# Side-chain changes in a minibinder against GrdX

The target was the GrdX protein from Acetomicrobium.

Target sequence: MSFFYEIISNNPRIKSFPNCTYIEGPVLDVLIALRDKVHRGYRILSHPLTGNLPASRRLFLSVVVFKPSLQQEDHFVDLDSIKLVESALDIYRNSKPSFPLQSTKAMEDMQYLDEELIMPVLRQCGITSQEGVH

Starting binder sequence: DEEELEEEMLEIFDELGGGNDNHGRIFKLMLRIMKRFRDENPEGDPDGLEYLFEQFRSILEGMMKDQKDNGKIEKIISLMRKLLFNN

Predicted complex (target, then binder):
């Protein structure tokens, strides 16, 4: 029933959610942190590319991970999770940015979009706080 | 008329989604982002707009992959393209 989950995000709208590791930085820093977690035995619950813009156009990314055993420094790496994060890194590295203008309102909309994309996974994990959503 | 196109797309979304407010909000946000990109580039950046469209198309298809009515999904995509590119 209970398992340990963690949100890794650079989205300020997600920062206040329970168990959030907030990254002040670009999406690349989120992906690197995600890869480090996977190498420590965490598994990805939400695909980093599912329902989100490619890394080169995305300013904000939120991912949920969990660790099946909290008591182990487990060197076992979940193959599916490592494939997902390496695919996301490849997309990031191989995307040629055609950056649209990023007005304040466009940035806010991208933060809202990232939040809406991750919210079903957060609800599955039992996070229902309205304070973080508005 | 953009407002009429958006209303038509949302009606089709309601028919497909069966009350999933999350998908409706995602759809509205995607449209707003693309319309803002179009408006903030008055000289036009059709390659950039086309790239955003294809990315949001992928999100749309992922949200609706369990739907049995591909005709309505293609209609939404067609209306989205018409709204953004005047096609």
């Amino acid at each position: 029933m209970s398992f340990f989950y963690e949100i890794i995000s650079n989205n300020p709208r997600i920062k206040s959610f329970p168990n959030c590791t907030y990254i002040e930085g670009p999406v690349l820093d989120v992906l690197i942190a995600l890869r480090d977690k996977v190498h420590r035995g965490y598994r990805i619950l939400s695909h980093p590319l599912t329902g989100n813009l490619p890394a080169s156009r995305r300013l904000f990314l939120s991912v949920v991970v969990f660790k099946p055993s909290l008591q182990q420094e487990d060197h076992f790496v979940d193959l599916d999770s490592i494939k997902l994060v390496e695919s996301a890194l490849d997309i990031y590295r191989n995307s040629k940015p055609s950056f649209p203008l990023q007005s304040t309102k466009a940035m806010e909309d991208m933060q809202y979009l990232d939040e809406e994309l991750i919210m079903p996974v957060l609800r599955q994990c039992g996070i229902t706080s309205q304070e973080g959503v508005h | 008329d953009e407002e009429e196109l958006e209303e038509e797309m949302l009606e089709i979304f309601d028919e497909l989604g069966g009350g999933n407010d999350n998908h409706g909000r995602i759809f509205k946000l995607m449209l707003r982002i693309m319309k803002r990109f179009r408006d903030e580039n008055p000289e036009g950046d059709p390659d950039g707009l086309e790239y955003l469209f294809e990315q949001f198309r992928s999100i749309l298809e992922g949200m609706m992959k369990d739907q049995k009515d591909n005709g309505k999904i293609e209609k939404i995509i067609s209306l989205m393209r018409k709204l953004l590119f005047n096609n």

Nothing here rests on binding measurements; every structure and every effect is a prediction.

## 1. R36D + E40T + G48D + Y51M

This candidate underperformed the starting design in silico. On binder helix 2, Asp36 lost arginine's salt bridge to target Asp109, and Thr40 lost glutamate's hydrogen bond to target Ser103. On helix 3, Asp48 found no steady partner, while Met51 left target Pro54 and Arg57 for His47. The binder shifted, and no single change could be blamed. The starting design remained the incumbent.

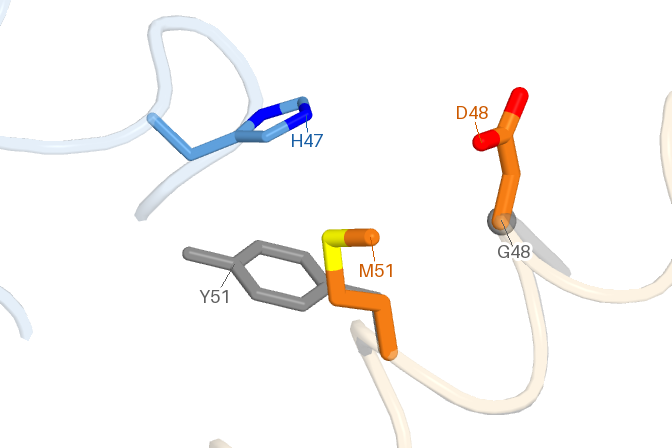
Y51M and G48D near target His47, with the old binder overlaid on the new pose, old side chains in gray, new ones in orange and target residues in blue. Here and below, any dashes link polar atoms that lie close in one sampled model; the description keeps to bonds found in a majority of the models.

## 2. R32P + I33T + G48K + F56R

Predicted affinity was far lower, and no reliable complex emerged. In the incumbent, binder Arg32 paired with target Asp109, while Ile33 and Phe56 lay against target Leu113. Proline may have disrupted helix 2, and threonine and arginine probably suited that nonpolar surface poorly.

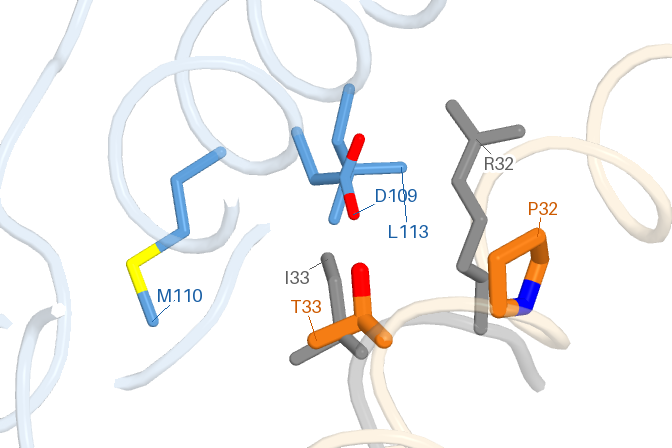
I33T and R32P, overlaid on the earlier pose, with target Asp109, Met110 and Leu113.

## 3. R32Q + L52F + F56R + I59V

This was a much poorer predicted binder, with no dependable placement. Neutral glutamine could not reproduce binder Arg32's salt bridge to target Asp109, and Arg56 introduced charge where phenylalanine had met target Leu53 and Leu113. Both were plausible causes, but neither was tested alone.

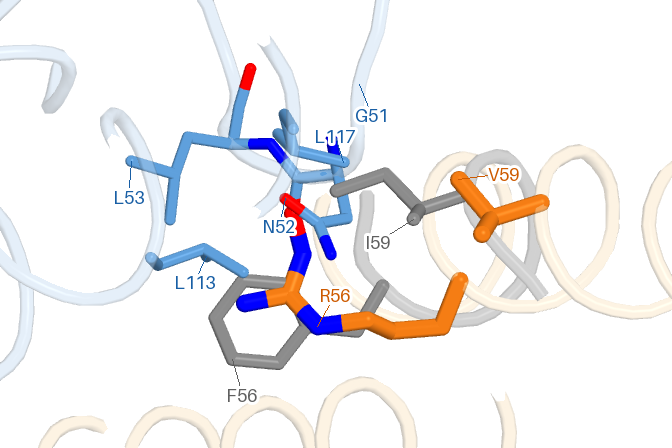
I59V and F56R with target Gly51, Asn52, Leu53, Leu113 and Leu117.

## 4. R36V

The change was predicted to impair binding. Binder Arg36 had lain along target Lys105 and Ala106 and formed a salt bridge with Asp109. Valine reached only Ala106, and binder Arg32 and Tyr51 also lost packing. This position seemed to need arginine's length, its charge, or both.

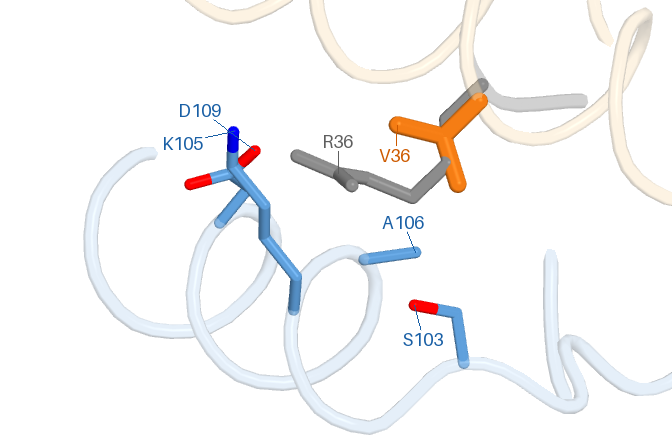
R36V with target Ser103, Lys105, Ala106 and Asp109.

## 5. E40K

Predicted affinity fell sharply, and the binder could no longer be placed with confidence. Binder Glu40 had hydrogen-bonded to target Ser103. Lysine reverses the charge and cannot accept a hydrogen bond through its side chain, which suggested that the carboxylate helped anchor this end of helix 2.

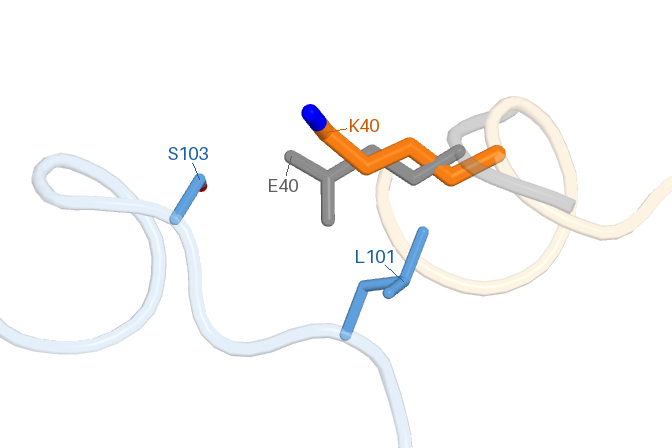
E40K, overlaid on the earlier pose, with target Leu101 and Ser103.

## 6. F56Y

This candidate outperformed the incumbent in silico and replaced it. Phe56, on binder helix 3, had touched target Leu53 and Leu113. Tyrosine kept only Leu113, and binder Gln55 also let go of Leu53. No hydrogen bond to the target appeared for the added hydroxyl, so the contacts did not explain the gain.

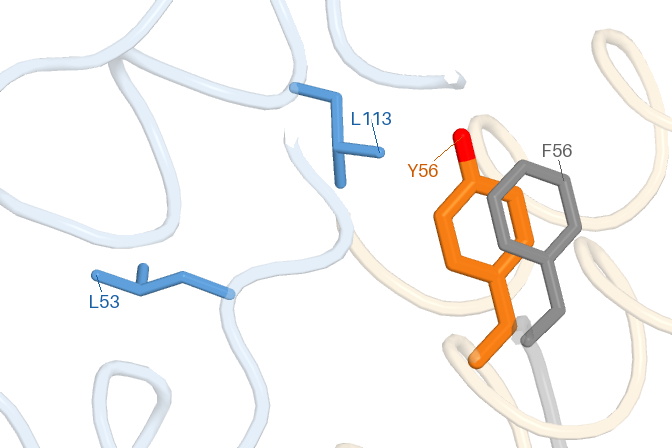
F56Y with target Leu53 and Leu113.

## 7. Y56M

Predicted affinity was about the same, and Tyr56 stayed. Methionine only grazed target Leu113, which also lost contact with binder Leu29 and Met30, while binder Asn22 gained packing against target Pro120. An aromatic ring was apparently not essential at position 56.

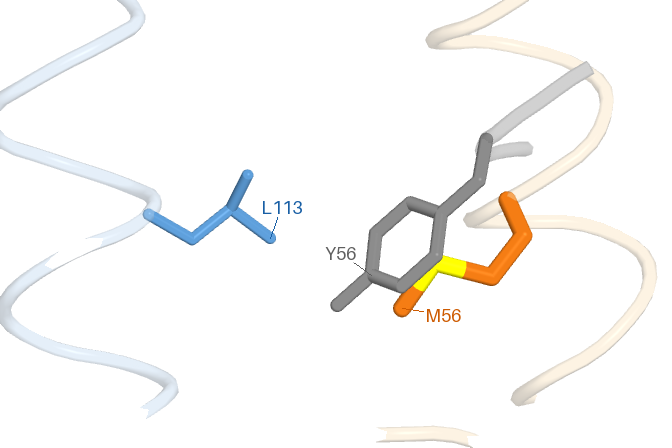
Y56M with target Leu113.

## 8. D45N

The candidate matched the incumbent in silico and was not kept. Asp45, in a binder loop, had only brushed target Ser98. Asparagine rested against target Phe99, and binder Phe37 picked up target Leu101, but removing the charge brought no net benefit.

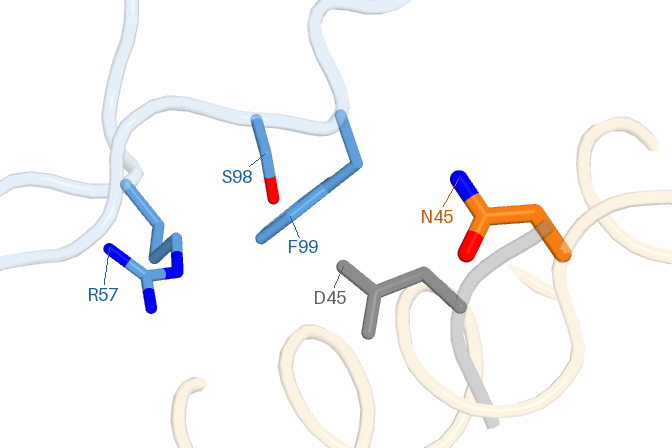
D45N with target Arg57, Ser98 and Phe99.

## 9. N22H

Predicted binding was essentially unchanged, so Asn22 remained. Histidine preserved this helix 2 residue's hydrogen bonding to target Glu116, including its backbone, and added packing against Glu116 and Pro120. The shared ability to donate hydrogen bonds probably mattered more than the extra surface.

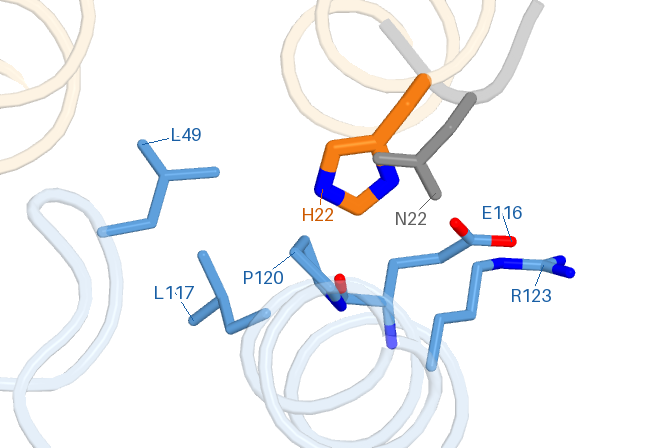
N22H with target Leu49, Glu116, Leu117, Pro120 and Arg123.

## 10. L29F + D45P + Y51F + I59T

This combination was far inferior by the score and gave no trustworthy complex. Binder Leu29 had fitted against target Tyr112 and Leu113, and Ile59 now lay against target Leu117. Phenylalanine may have crowded the first site and threonine made the second too polar, though the other changes could also have contributed.

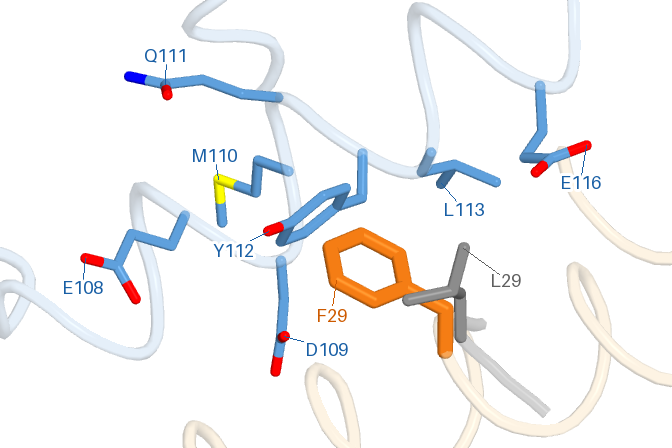
L29F, overlaid on the earlier pose, with target residues including Tyr112, Leu113 and Glu116.

## 11. L29M

The result was a much poorer predicted binder. Methionine kept leucine's contacts with target Tyr112 and Leu113 but also extended to Glu116. That glutamate lost a hydrogen bond from binder Asn22 and packing from binder Arg25. The longer side chain seemed to disturb the neighbouring polar network, so hydrophobicity alone was not enough.

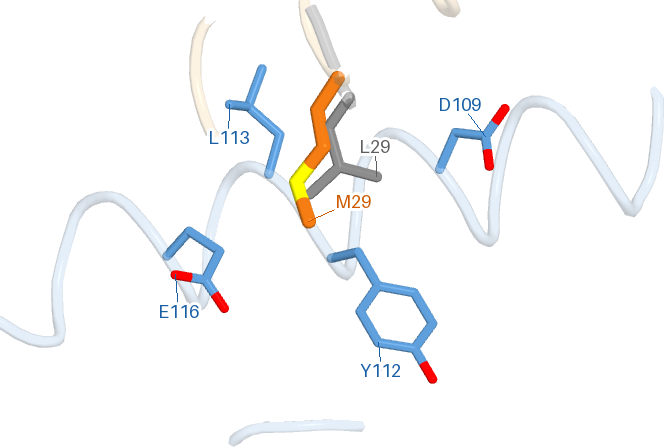
L29M with target Asp109, Tyr112, Leu113 and Glu116.

## 12. R32Q + I33Q + R36M + E40R

These changes were predicted to impair binding severely, leaving no credible pose. They removed the binder arginines that paired with target Asp109, made the residue facing target Met110 and Leu113 polar, and reversed the charge beside target Ser103. Any of these might have unseated helix 2.

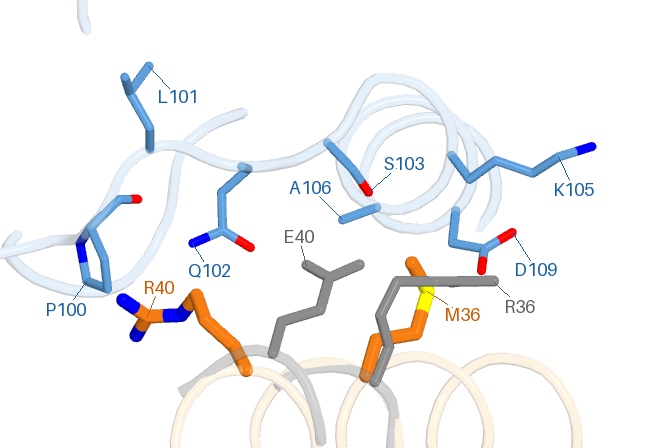
R36M and E40R, overlaid on the earlier pose, with target residues including Ser103, Lys105, Ala106 and Asp109.

## 13. E6V + G48D + Q55F + G62A

Predicted affinity was higher, and this candidate became the incumbent, retaining Tyr56. Along binder helix 3, Asp48 settled against target Phe99, Phe55 against Arg58, and Ala62 against Leu49, where the old residues had made little or no contact. Position 6, on helix 1, had no steady target partner before or after.

An aromatic ring can lie favorably along arginine, and alanine stabilizes helices better than glycine, but no change could be credited individually. G48D had also appeared in candidate 1 without finding a partner, so its role seemed to depend on context.

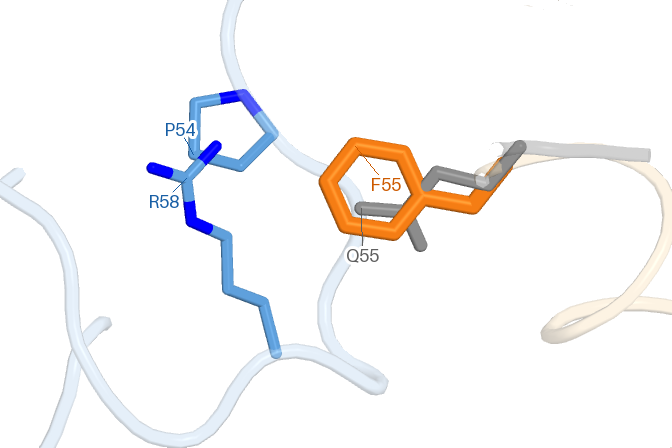
Q55F with target Pro54 and Arg58.

## 14. E40K + N41Q + L52V + I59M

This candidate underperformed badly in silico. Binder Lys40 lost the hydrogen bond to target Ser103, and Gln41 and Phe37 both came off target Pro100. Binder Met59 added target Leu113 to its Leu117 contact, which did not compensate. Given its earlier effect alone, E40K was the likeliest cause.

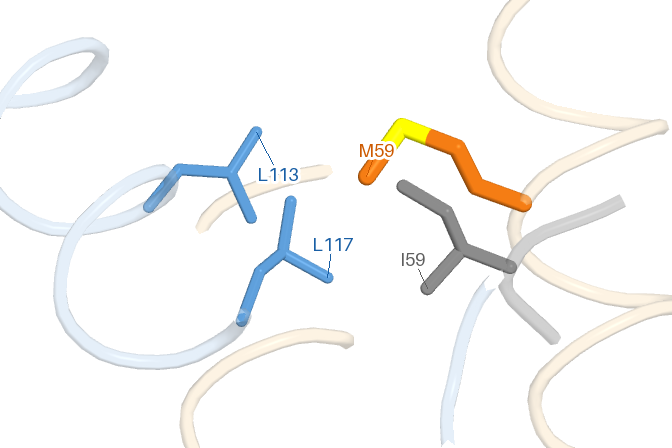
I59M with target Leu113 and Leu117.

## 15. N22F + F37M + D45Y + F55W

Predicted affinity was lower. Binder Phe22 touched target Pro120 but could not hydrogen-bond to Glu116. Met37 kept target Phe99 while losing Pro100 and Gln102, and Tyr45 gave up the salt bridge that Asp45 now made with target Lys96. Trp55 spread beyond target Arg58 to Leu53 and Leu113, possibly displacing binder Tyr56, which lost Leu113.

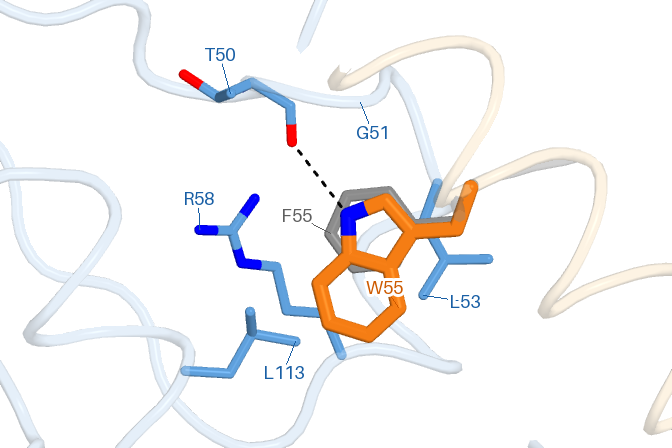
F55W with target Thr50, Gly51, Leu53, Arg58 and Leu113.

## 16. R25Q + I26L + D48E + F55Y

The candidate was markedly inferior by the score, and its pose moved. Binder Gln25 lost arginine's salt bridge to target Glu116, and Leu26 and Asn22 also lost hold of that residue. Binder Glu48 left target Phe99, and Tyr55 moved from target Arg58 to Met110. Losing the Glu116 anchor may have let the binder slide.

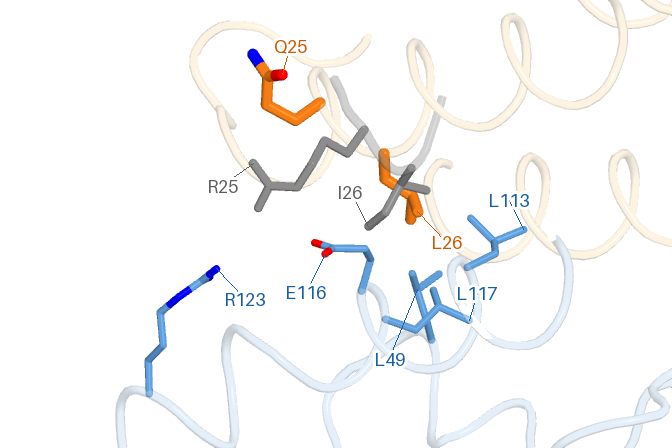
I26L and R25Q with target Leu49, Leu113, Glu116, Leu117 and Arg123.

## 17. N22H

On the newer incumbent, this change left predicted affinity about level and was not adopted. Binder His22 again kept the hydrogen bonding to target Glu116 and touched Pro120. Elsewhere, binder Tyr51 gained target Phe99, while Ile26 lost target Leu113, and Phe37 and Asn41 lost target Pro100.

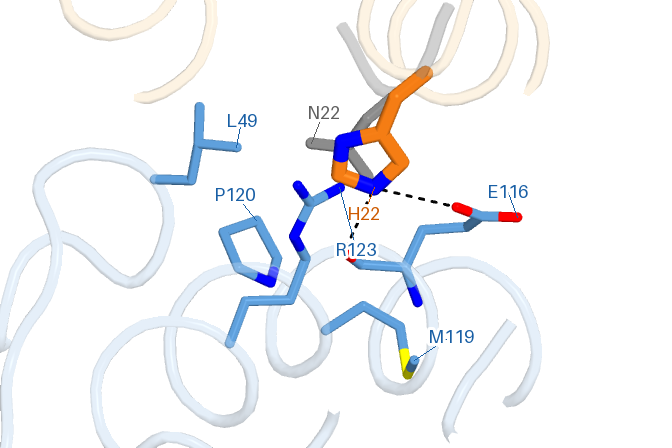
N22H with target Leu49, Glu116, Met119, Pro120 and Arg123.

## 18. R25K + E40V + D45G + I59V

This was a far poorer predicted binder. Binder Lys25 preserved the salt bridge to target Glu116 and avoided arginine's close approach to the like-charged target Arg123, while Val59 still met target Leu117. However, Val40 traded the hydrogen bond to target Ser103 for contact with Pro100, and Gly45 lost the salt bridge to target Lys96. Those polar losses were the more plausible explanation.

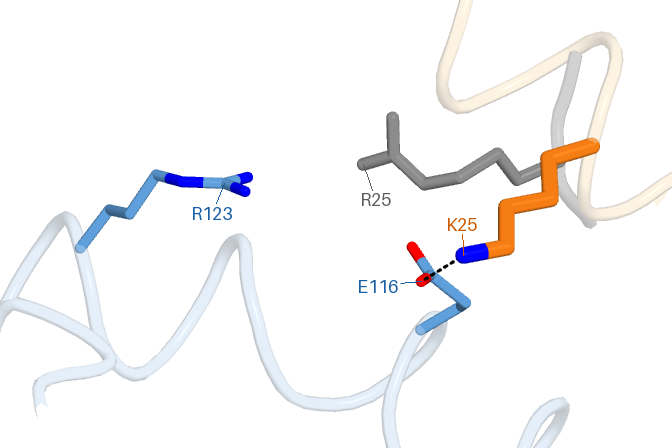
R25K with target Glu116 and Arg123.

## 19. H23Y

The candidate neither outperformed nor underperformed the incumbent appreciably in silico, and was not kept. His23, on binder helix 2, had only skimmed target Leu49. Tyrosine made fuller contact, perhaps adding little because binder Ala62 and Met63 already covered that leucine.

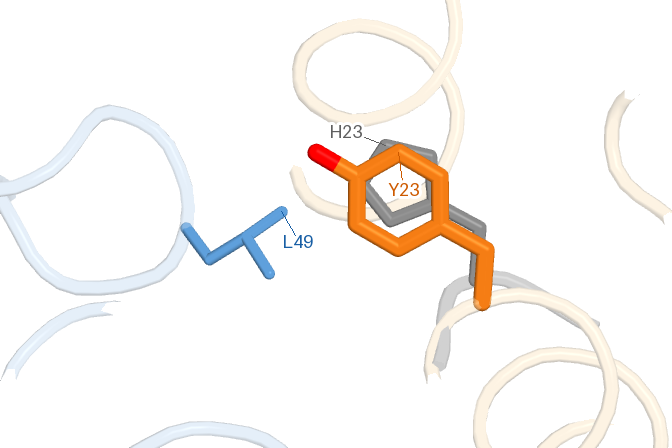
H23Y with target Leu49.

## What the predictions favor

The best design was candidate 13, carrying E6V + G48D + Q55F + F56Y + G62A. It was a far better predicted binder than the starting design, with a confidently modelled interface.

Final binder sequence: DEEELVEEMLEIFDELGGGNDNHGRIFKLMLRIMKRFRDENPEGDPDDLEYLFEFYRSILEAMMKDQKDNGKIEKIISLMRKLLFNN

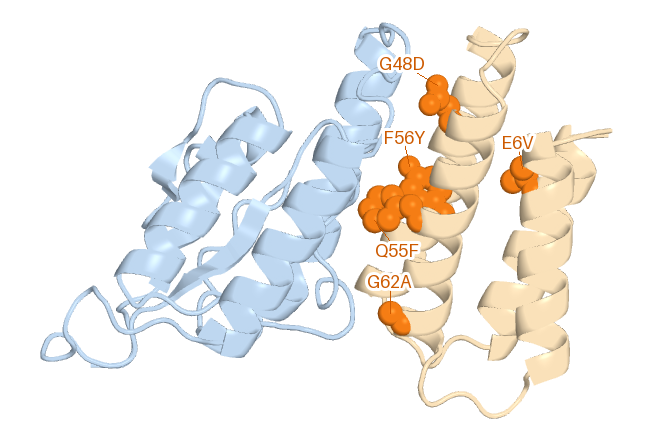
The final complex, with the target in pale blue, the binder in pale orange and side chains that differ from the start as orange spheres.

The predictions favored a nonpolar core held between polar anchors. Binder Ile26, Leu29, Met30, Ile33 and Tyr56 surrounded target Leu113, with Ile59 on target Leu117. Leucine was strongly preferred over methionine at position 29, whereas position 56 accepted either tyrosine or methionine.

At one end of binder helix 2, target Glu116 was served by a hydrogen-bonding asparagine or histidine at position 22 and a positive side chain at 25. Farther along, binder Arg32 and Arg36 paired with target Asp109, and Glu40 hydrogen-bonded to target Ser103. Around this core, the best design placed Phe37 against target Phe99 and Pro100, Asp45 by Lys96, Asp48 against Phe99, Phe55 along Arg58, and Ala62 against Leu49, although their separate contributions remained uncertain.

The clearest changes to avoid were methionine at binder position 29, valine at 36 and lysine at 40, each predicted to impair binding on its own. Combinations that put polar or charged residues into the core, or stripped the partners of target Asp109 or Glu116, also fared poorly. The predictions favored keeping those anchors, since extra packing alone did not reliably help.